The starting design is a nanobody directed at a DUF2528 family protein from Gammaproteobacteria, possibly a single domain of it.

Target sequence: MEIITEQDAFFLVALSASEESSLIELRWEFEKWDHNSIEVTTIIESLIKDGTILLSEREGESFNDYSVNDSLAIAVTWSKSESWNTILFLTEAGDQRWKSEDWGITTMRAKHLMFSNKGSVTHVQ

Starting nanobody: QVQLVESGGGLVQAGGSLRLSCAASGSISSLGGAGWYRQAPGKQRELVAAIGFRGRIPYADSVKGRFTLSRDNAKNTVYLQMNSLKPEDTAVYYCNVRYSGGYWGQGTQVTVSS

Predicted structure:
């Protein structure tokens, strides 16, 4: 299992938010990588506190966006989450950051993280 | 259990258009996230366009302005309208659906001749 860095983890959380991933999908994303040396919870909290991401609750086809404080409280559960309804999303500032900011990794590294192991799904048929 | 039916691929000349469809059925009440990825021989599978759970639609830079993703929740179907096709768009296109699991289609070949 490939070892990832702190910068890789920042990118992976932002990527998950850009895809509007559920918390269970975020957990699955990090299960693909060796992140034992990384405090992923702290990275998620940093991205919430700096306004890059928030959490939202899906109710049917509608969404209830959580405040910064509620997002922080819920985010600590990410690593054991089974939720398909609690999702990460990019704020307006986060979307601009995603489009224009270097995450401290090369473009080649970002493509590797983004597309390696893509297709780790429950079933295809 | 969710089943995906992909359609709309084929052979087309450069500058032409195709419309891909992916219909989801089974234990699914609505699409959560859905979209299209493609894989050319010897390359990694890459995002083409996808709609997230909250409705954000990222496109690959190489397809912006040419491809349009749309979703029909009443039919649990996601569409990819591909216009101004180029030979570099040649690939197997895979539907991805996310609801209470992650599901992939079998893939449909798109071949763009010059």
């Amino acid at each position: 299992m490939e070892i990832i860095t702190e910068q890789d983890a920042f990118f992976l959380v932002a990527l998950s938010a850009s895809e509007e991933s559920s918390l269970i999908e975020l957990r699955w994303e990090f299960e693909k990588w060796d992140h034992n040396s990384i405090e992923v919870t702290t990275i998620i909290e940093s991205l919430i506190k700096d306004g890059t991401i928030l959490l939202s609750e899906r109710e049917g086809e509608s969404f209830n966006d959580y405040s910064v404080n509620d997002s922080l409280a819920i985010a600590v559960t990410w690593s054991k989450s089974e939720s398909w309804n609690t999702i990460l999303f990019l704020t307006e500032a986060g979307d601009q950051r995603w489009k224009s900011e270097d995450w401290g990794i090369t473009t080649m590294r970002a493509k590797h993280l983004m597309f390696s192991n893509k297709g780790s799904v429950t079933h295809v048929q | 259990q969710v089943q995906l039916v992909e359609s709309g691929g084929g052979l087309v000349q450069a500058g032409g258009s195709l419309r891909l469809s992916c219909a989801a059925s089974g234990s699914i009440s609505s699409l959560g996230g859905a979209g299209w990825y493609r894989q050319a021989p010897g390359k990694q599978r890459e995002l083409v366009a996808a709609i997230g759970f909250r409705g954000r639609i990222p496109y690959a830079d190489s397809v912006k302005g040419r491809f349009t993703l749309s979703r029909d929740n009443a039919k649990n179907t996601v569409y990819l309208q591909m216009n101004s096709l180029k030979p570099e768009d040649t690939a197997v296109y895979y539907c991805n659906v996310r609801y209470s699991g992650g599901y992939w289609g079998q893939g449909t070949q798109v071949t763009v001749s010059s």

Residues are numbered sequentially along each chain, not by an antibody scheme. Every structure and outcome here is computed; none comes from an experiment.

The nanobody's CDR2 loop lies against the target's Glu20, hydrogen bonding to it through the backbone of Phe53, Arg54, Gly55 and Arg56. Phe53 and Arg54 also cover a hydrophobic patch that includes the target's Phe63 and Ile87. Three binder arginines form salt bridges with target acids: Arg54 with Asp65, Arg56 with Asp95, and Arg98 of CDR3 with Glu25. From the framework, Tyr37, Glu46 and Trp104 meet the target's C-terminal stretch.

## Mutant 1: R56L

R56L scores far below the starting design, which stays as the current lead. In CDR2, Arg56 pairs with the target's Asp95, hydrogen bonds to the backbone of Ser18, and lies along Glu20 and Leu90. Leucine is shorter and can supply neither the charge nor the side-chain hydrogen bond, which probably explains why the mutant cannot be placed reliably on the target.

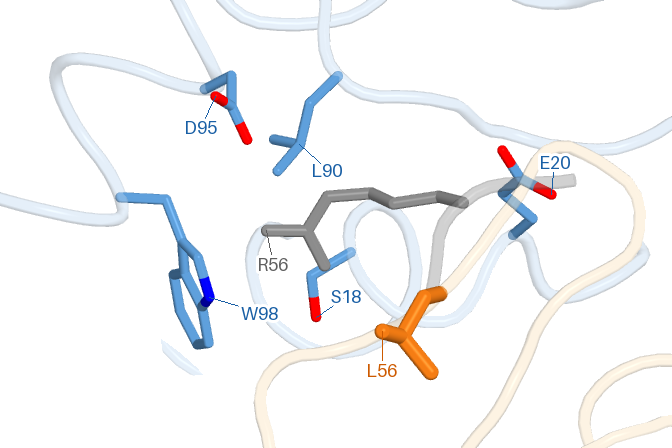
R56L, with the old side chain in gray, the new one in orange, and the target's Ser18, Glu20, Leu90, Asp95 and Trp98 in blue. The close-ups each come from a single predicted structure, whose polar contacts are dashed; the text goes by what most predictions agree on, which may be fewer bonds.

## Mutant 2: G102E

With G102E in CDR3, predicted affinity increases, and this mutant becomes the current lead. Gly102 only grazes the target's Trp84 and His123, and the glutamate likewise just brushes Trp84. No new bond accounts for the gain. A side chain may make the loop less flexible, but that is conjecture.

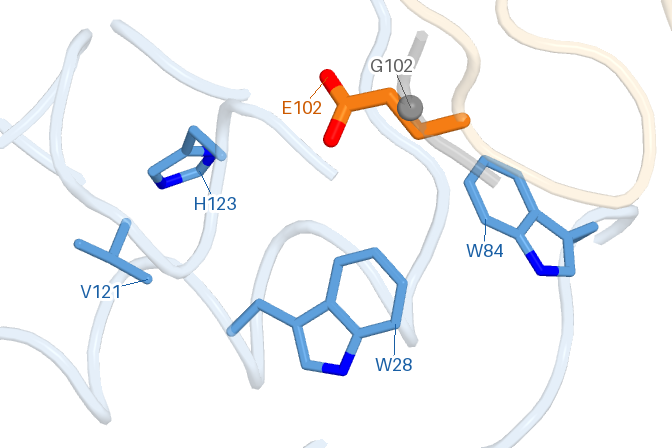
G102E near the target's Trp28, Trp84, Val121 and His123.

## Mutant 3: G33Y

G33Y is a poorer predicted binder than the current lead. Gly33, in CDR1, has no consistent partner, whereas tyrosine reaches the target's Glu19. However, the binder's Arg56 and Arg98 each lose a hydrogen bond to Glu20, Phe53 leaves the target's Trp84, and Arg98 comes close to the like-charged Lys118 of the target. The added contact seems not to repay the disturbance around it.

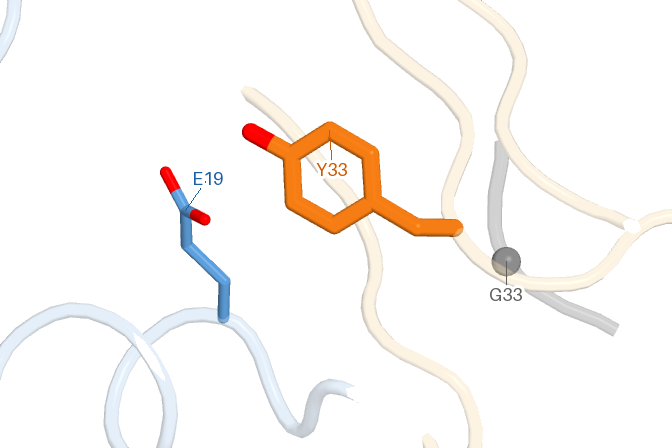
G33Y beside the target's Glu19.

## Mutant 4: G55L

The modelled interface deteriorates sharply with G55L. Gly55 of CDR2 hydrogen bonds through its backbone to the target's Glu20, and with leucine no convincing binding arrangement emerges. Glycine can adopt backbone angles that strain other residues, so the loop may need it to curl around this acid.

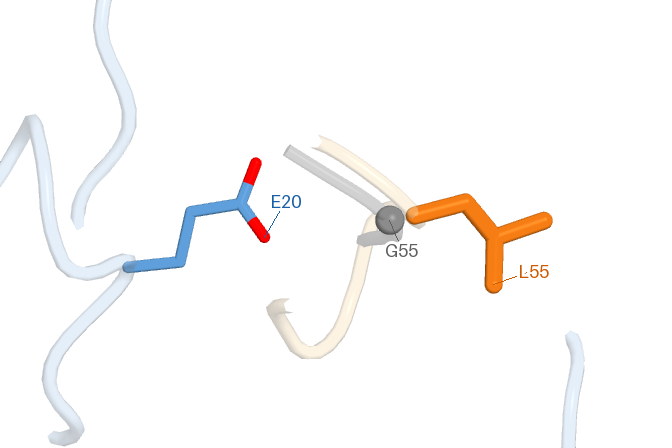
G55L next to the target's Glu20.

## Mutant 5: G52N and R54H

Together, G52N and R54H score far below the current lead, and the nanobody's position becomes uncertain. Gly52 sits at the fringe of the target's Glu19 and Glu20, where asparagine may crowd the loop. Arg54 stretches over the target's Phe63 and Phe89 and pairs with Asp65, a job ill suited to the shorter, mostly neutral histidine. Either CDR2 mutation, or both, could be responsible.

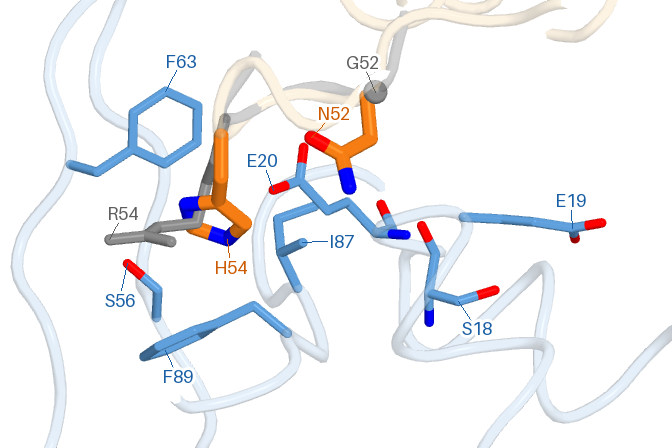
G52N and R54H laid onto the earlier design's pose, with target residues including Glu19, Glu20, Phe63 and Phe89.

## Mutant 6: S100R

S100R, in CDR3, is predicted to bind more weakly than the current lead. Arginine turns serine's glancing contact with the target's Trp84 into real packing. The binder's Glu102 also gains a salt bridge to Lys118, and its Arg98 a hydrogen bond to Ser21. Against this, Phe53 loses the target's Arg58 and Trp84, and Arg98 loses its bond to the Glu20 backbone. Arg100 and Phe53 may be competing for room near the tryptophan.

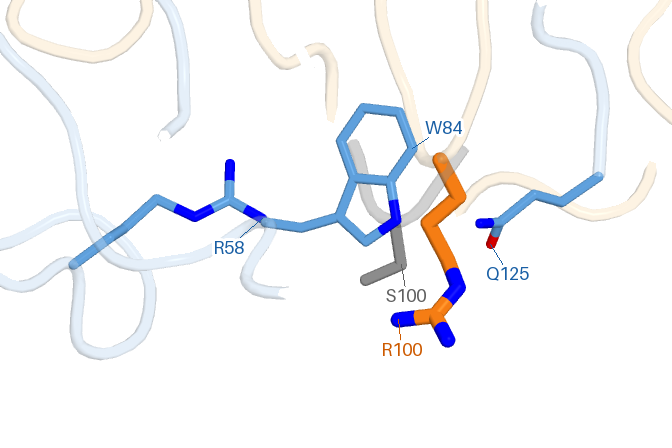
S100R among the target's Arg58, Trp84 and Gln125.

## Mutant 7: F53S

F53S improves the modelled interface and joins G102E in the current lead. Phe53 contacts the target's Arg58, Phe63, Trp84 and Ile87; serine retains only Phe63 of these. It keeps the backbone hydrogen bond to Glu20, though, and adds a bond to that residue's own backbone. The binder's Leu31 gains a backbone hydrogen bond to Arg58, while Tyr37, Glu46 and Arg98 each give up a contact. A small polar residue plausibly lets the loop seat better, even at the cost of hydrophobic packing.

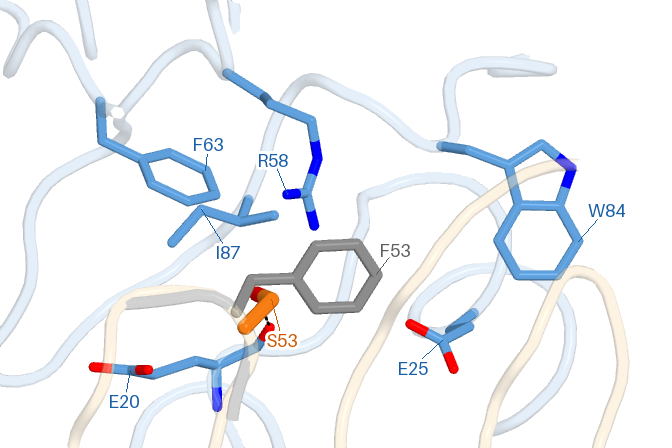
F53S with the target's Glu20, Glu25, Arg58, Phe63, Trp84 and Ile87.

## Mutant 8: S100R

On this lead, S100R leaves predicted affinity essentially unchanged and is not kept. Ser100 now already rests against the target's Trp84, and arginine does the same. The earlier penalty has gone, which fits the idea of crowding with Phe53: a mutation's effect depends on its neighbours.

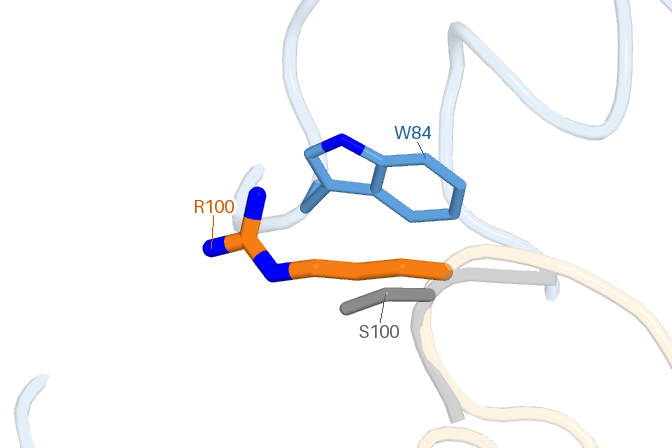
S100R against the target's Trp84.

## Mutant 9: R56M

Predicted affinity decreases steeply with R56M, and no dependable pose is found. Methionine is long and flexible, but it cannot replace arginine's salt bridge to the target's Asp95 or its hydrogen bond to the Ser18 backbone. Since leucine fares the same way, the charged tip seems to matter more than a greasy chain beside the target's Leu90.

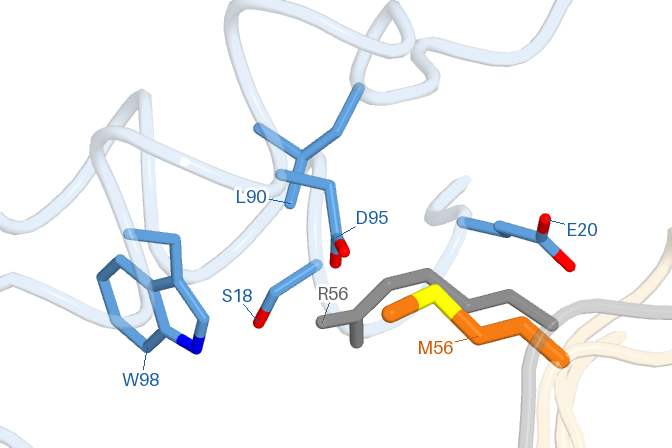
R56M with the target's Ser18, Glu20, Leu90, Asp95 and Trp98.

## Mutant 10: S30Y and G33Y

The CDR1 pair S30Y and G33Y scores below the current lead. Ser30 hardly reaches the target's Trp84, whereas Tyr30 lies against Arg58. Tyr33 again meets the target's Glu19, which also gains a salt bridge from the binder's Arg98. These added contacts do not explain the decline. G33Y is the likelier culprit, having been unfavorable alone on an earlier lead.

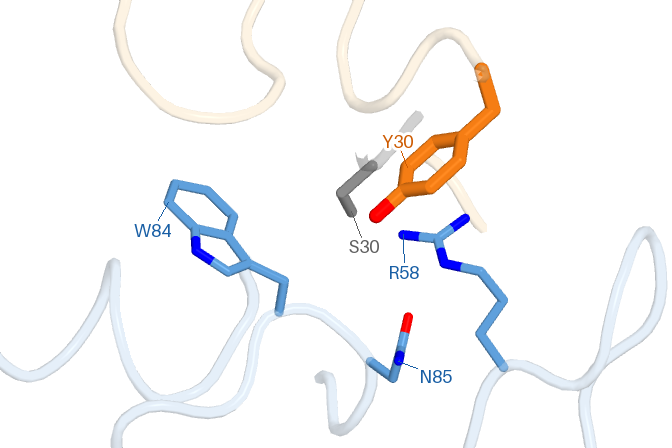
S30Y, with the old binder laid onto the new pose, near the target's Arg58, Trp84 and Asn85.

## Mutant 11: S53K

S53K is a much poorer predicted binder, with no trustworthy placement on the target. Ser53 fits beside the target's Phe63 and hydrogen bonds to Glu20. Lysine might look suited to the nearby acids, but it probably brings too much length, along with a positive charge near the target's Arg58.

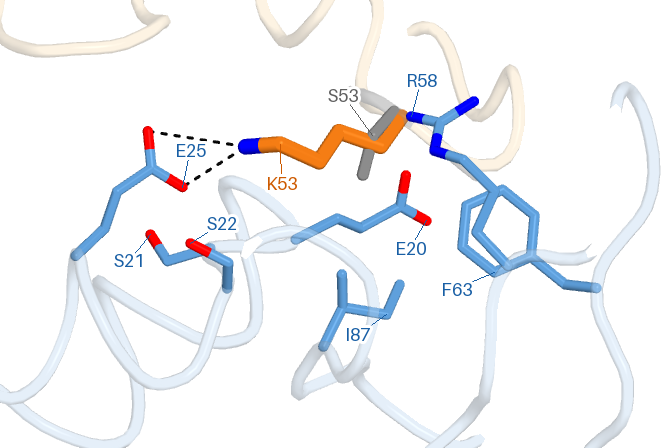
S53K amid target residues including Glu20, Glu25, Arg58 and Phe63.

## Mutant 12: S53R

S53R lowers predicted affinity too, though less severely. Arginine keeps the Phe63 contact and forms a salt bridge with the target's Glu25, while framework residues Tyr37 and Arg45 pick up Lys118. But it lacks serine's bond to the Glu20 backbone and approaches the positive Arg58, which loses its hydrogen bond with the binder's Leu31. The new salt bridge apparently cannot offset those costs.

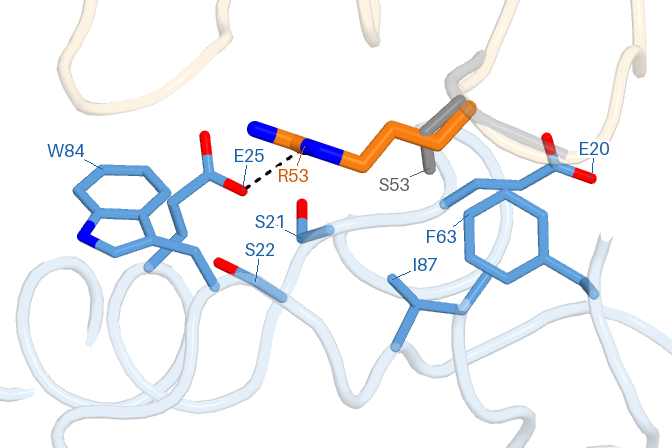
S53R amid target residues including Glu20, Glu25, Phe63 and Trp84.

## Mutant 13: L31F and Y99H

Combining L31F in CDR1 with Y99H in CDR3 gives weaker predicted binding than the current lead. Phe31 preserves leucine's backbone hydrogen bond to the target's Arg58, and neither tyrosine nor histidine at 99 engages the target consistently. The contacts offer no explanation, and this mutant cannot separate the two effects.

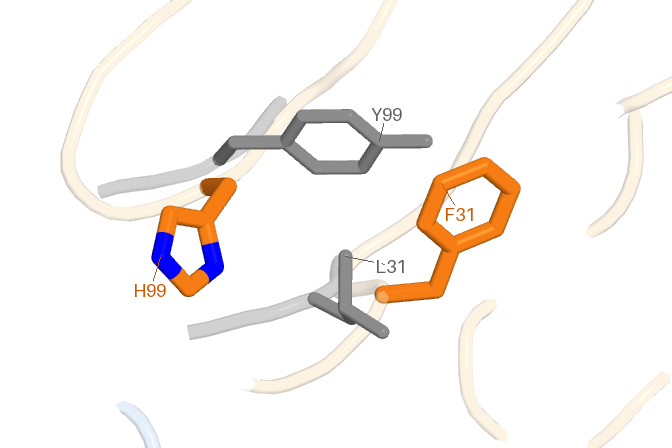
L31F and Y99H, with no target residue close enough to be drawn.

## Mutant 14: S53Y

With S53Y, the modelled interface deteriorates greatly. Tyrosine contacts the target's Arg58, Phe63 and Ile87, much as the original phenylalanine does, and hydrogen bonds to Glu25; the binder's Arg45 also reaches Gly119. Yet serine's bond to the Glu20 backbone disappears, as does the link from the binder's Leu31 to Arg58. Phenylalanine, lysine, arginine and tyrosine all trail serine, suggesting that bulk is unwelcome here however many contacts it makes.

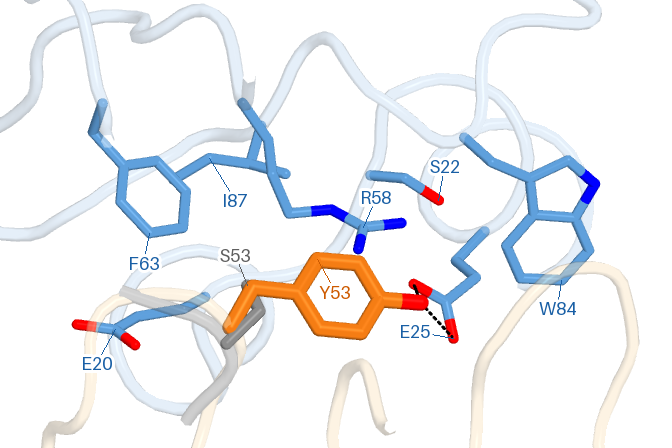
S53Y amid target residues including Glu20, Glu25, Arg58, Phe63 and Ile87.

## Mutant 15: G101P

G101P scores far below the current lead. Gly101 skims the target's Trp84, while proline makes no lasting contact. The whole nanobody shifts, bringing its framework Val5 against the target's Gln125. Proline's ring restricts the backbone and may force CDR3 into a shape that fits less well.

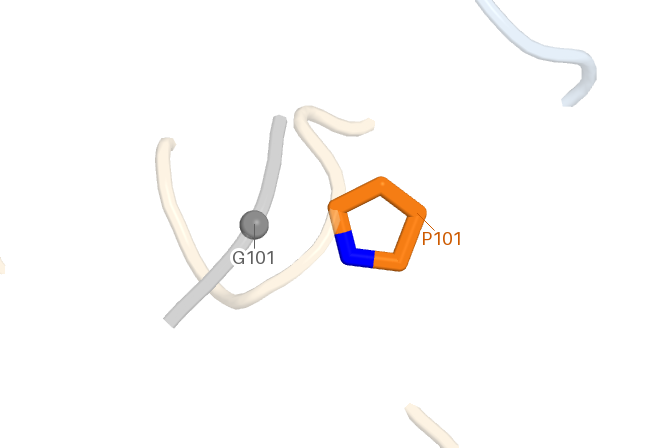
G101P, with the old binder laid onto the new pose and no target residue near enough to be drawn.

## Mutant 16: S30Y and S100R

S30Y with S100R is predicted to bind more tightly, and both mutations enter the current lead. Tyr30 trades serine's faint touch on the target's Trp84 for packing against Arg58, a favorable pairing of aromatic ring and positive charge. Arg100 maintains contact with Trp84. The binder's Tyr37 regains the target's Lys118, although Leu31 loses its bond to Arg58. Because S100R alone is neutral on the same background, Tyr30 probably contributes, but it may need Arg100 to do so.

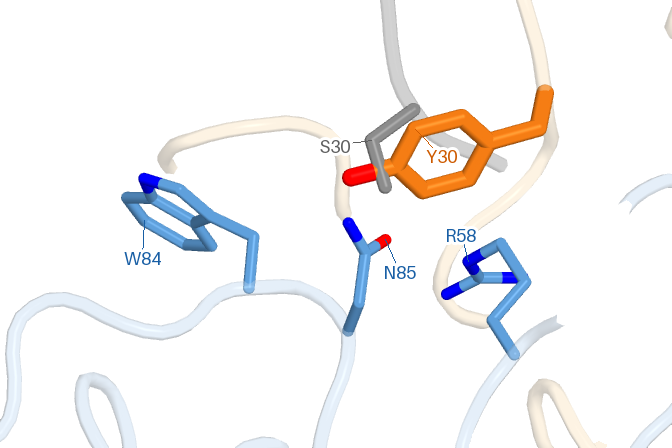
S30Y in the double mutant, with the old binder laid onto the new pose, beside the target's Arg58, Trp84 and Asn85.

## Mutant 17: Y99H

Y99H on its own causes a large decrease in predicted affinity. Neither residue at 99 holds a steady contact with the target, and the only addition is between the binder's Tyr37 and the target's Phe115. The contacts leave the drop unexplained; Tyr99 may support the shape of CDR3 from within the nanobody.

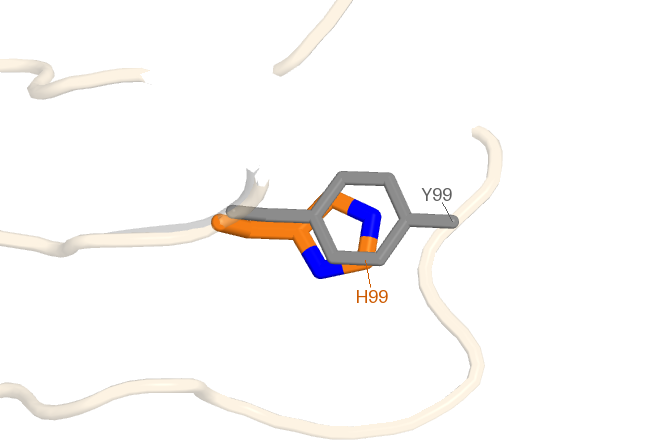
Y99H, with no target residue close enough to be shown.

## The final design

Mutant 16 is the best overall. It carries S30Y, F53S, S100R and G102E, scores far above the starting design, and has a confidently predicted interface.

Final sequence: QVQLVESGGGLVQAGGSLRLSCAASGSISYLGGAGWYRQAPGKQRELVAAIGSRGRIPYADSVKGRFTLSRDNAKNTVYLQMNSLKPEDTAVYYCNVRYRGEYWGQGTQVTVSS

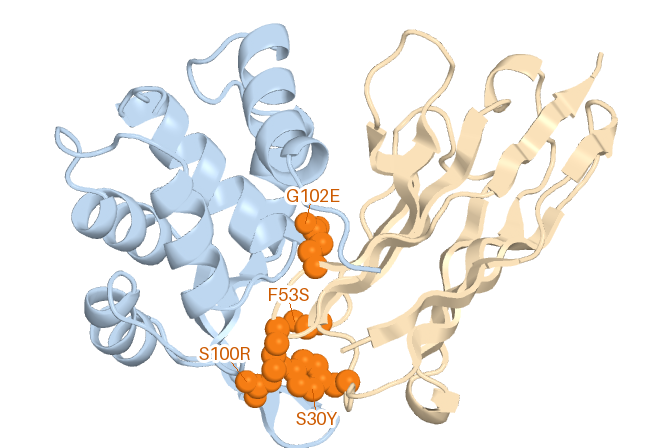
The whole final complex, with the target pale blue, the binder pale orange, and side chains that differ from the start as orange spheres.

## What this target wants

The predictions favor a CDR2 whose backbone cradles the target's Glu20, with a small polar serine at 53 and glycine at 55. They favor arginine at 56, to reach Asp95 and the Ser18 backbone. Arg54, which spans the Phe63 patch and pairs with Asp65, also looks worth keeping, though it is only ever changed together with Gly52.

Around this core, the best model places an aromatic Tyr30 against the target's Arg58, Arg100 against Trp84, and an acidic Glu102 in a salt bridge with Lys118. The binder's Arg98, never mutated, pairs with Glu25, and framework residues meet Phe115 and Lys118.

The predictions disfavor large side chains at binder positions 33, 53 and 55, hydrophobic substitutes for Arg56, proline at 101, and histidine in place of Tyr99. Extra contacts alone are a poor guide: on this target, preserving the fit around Glu20 appears to count for more.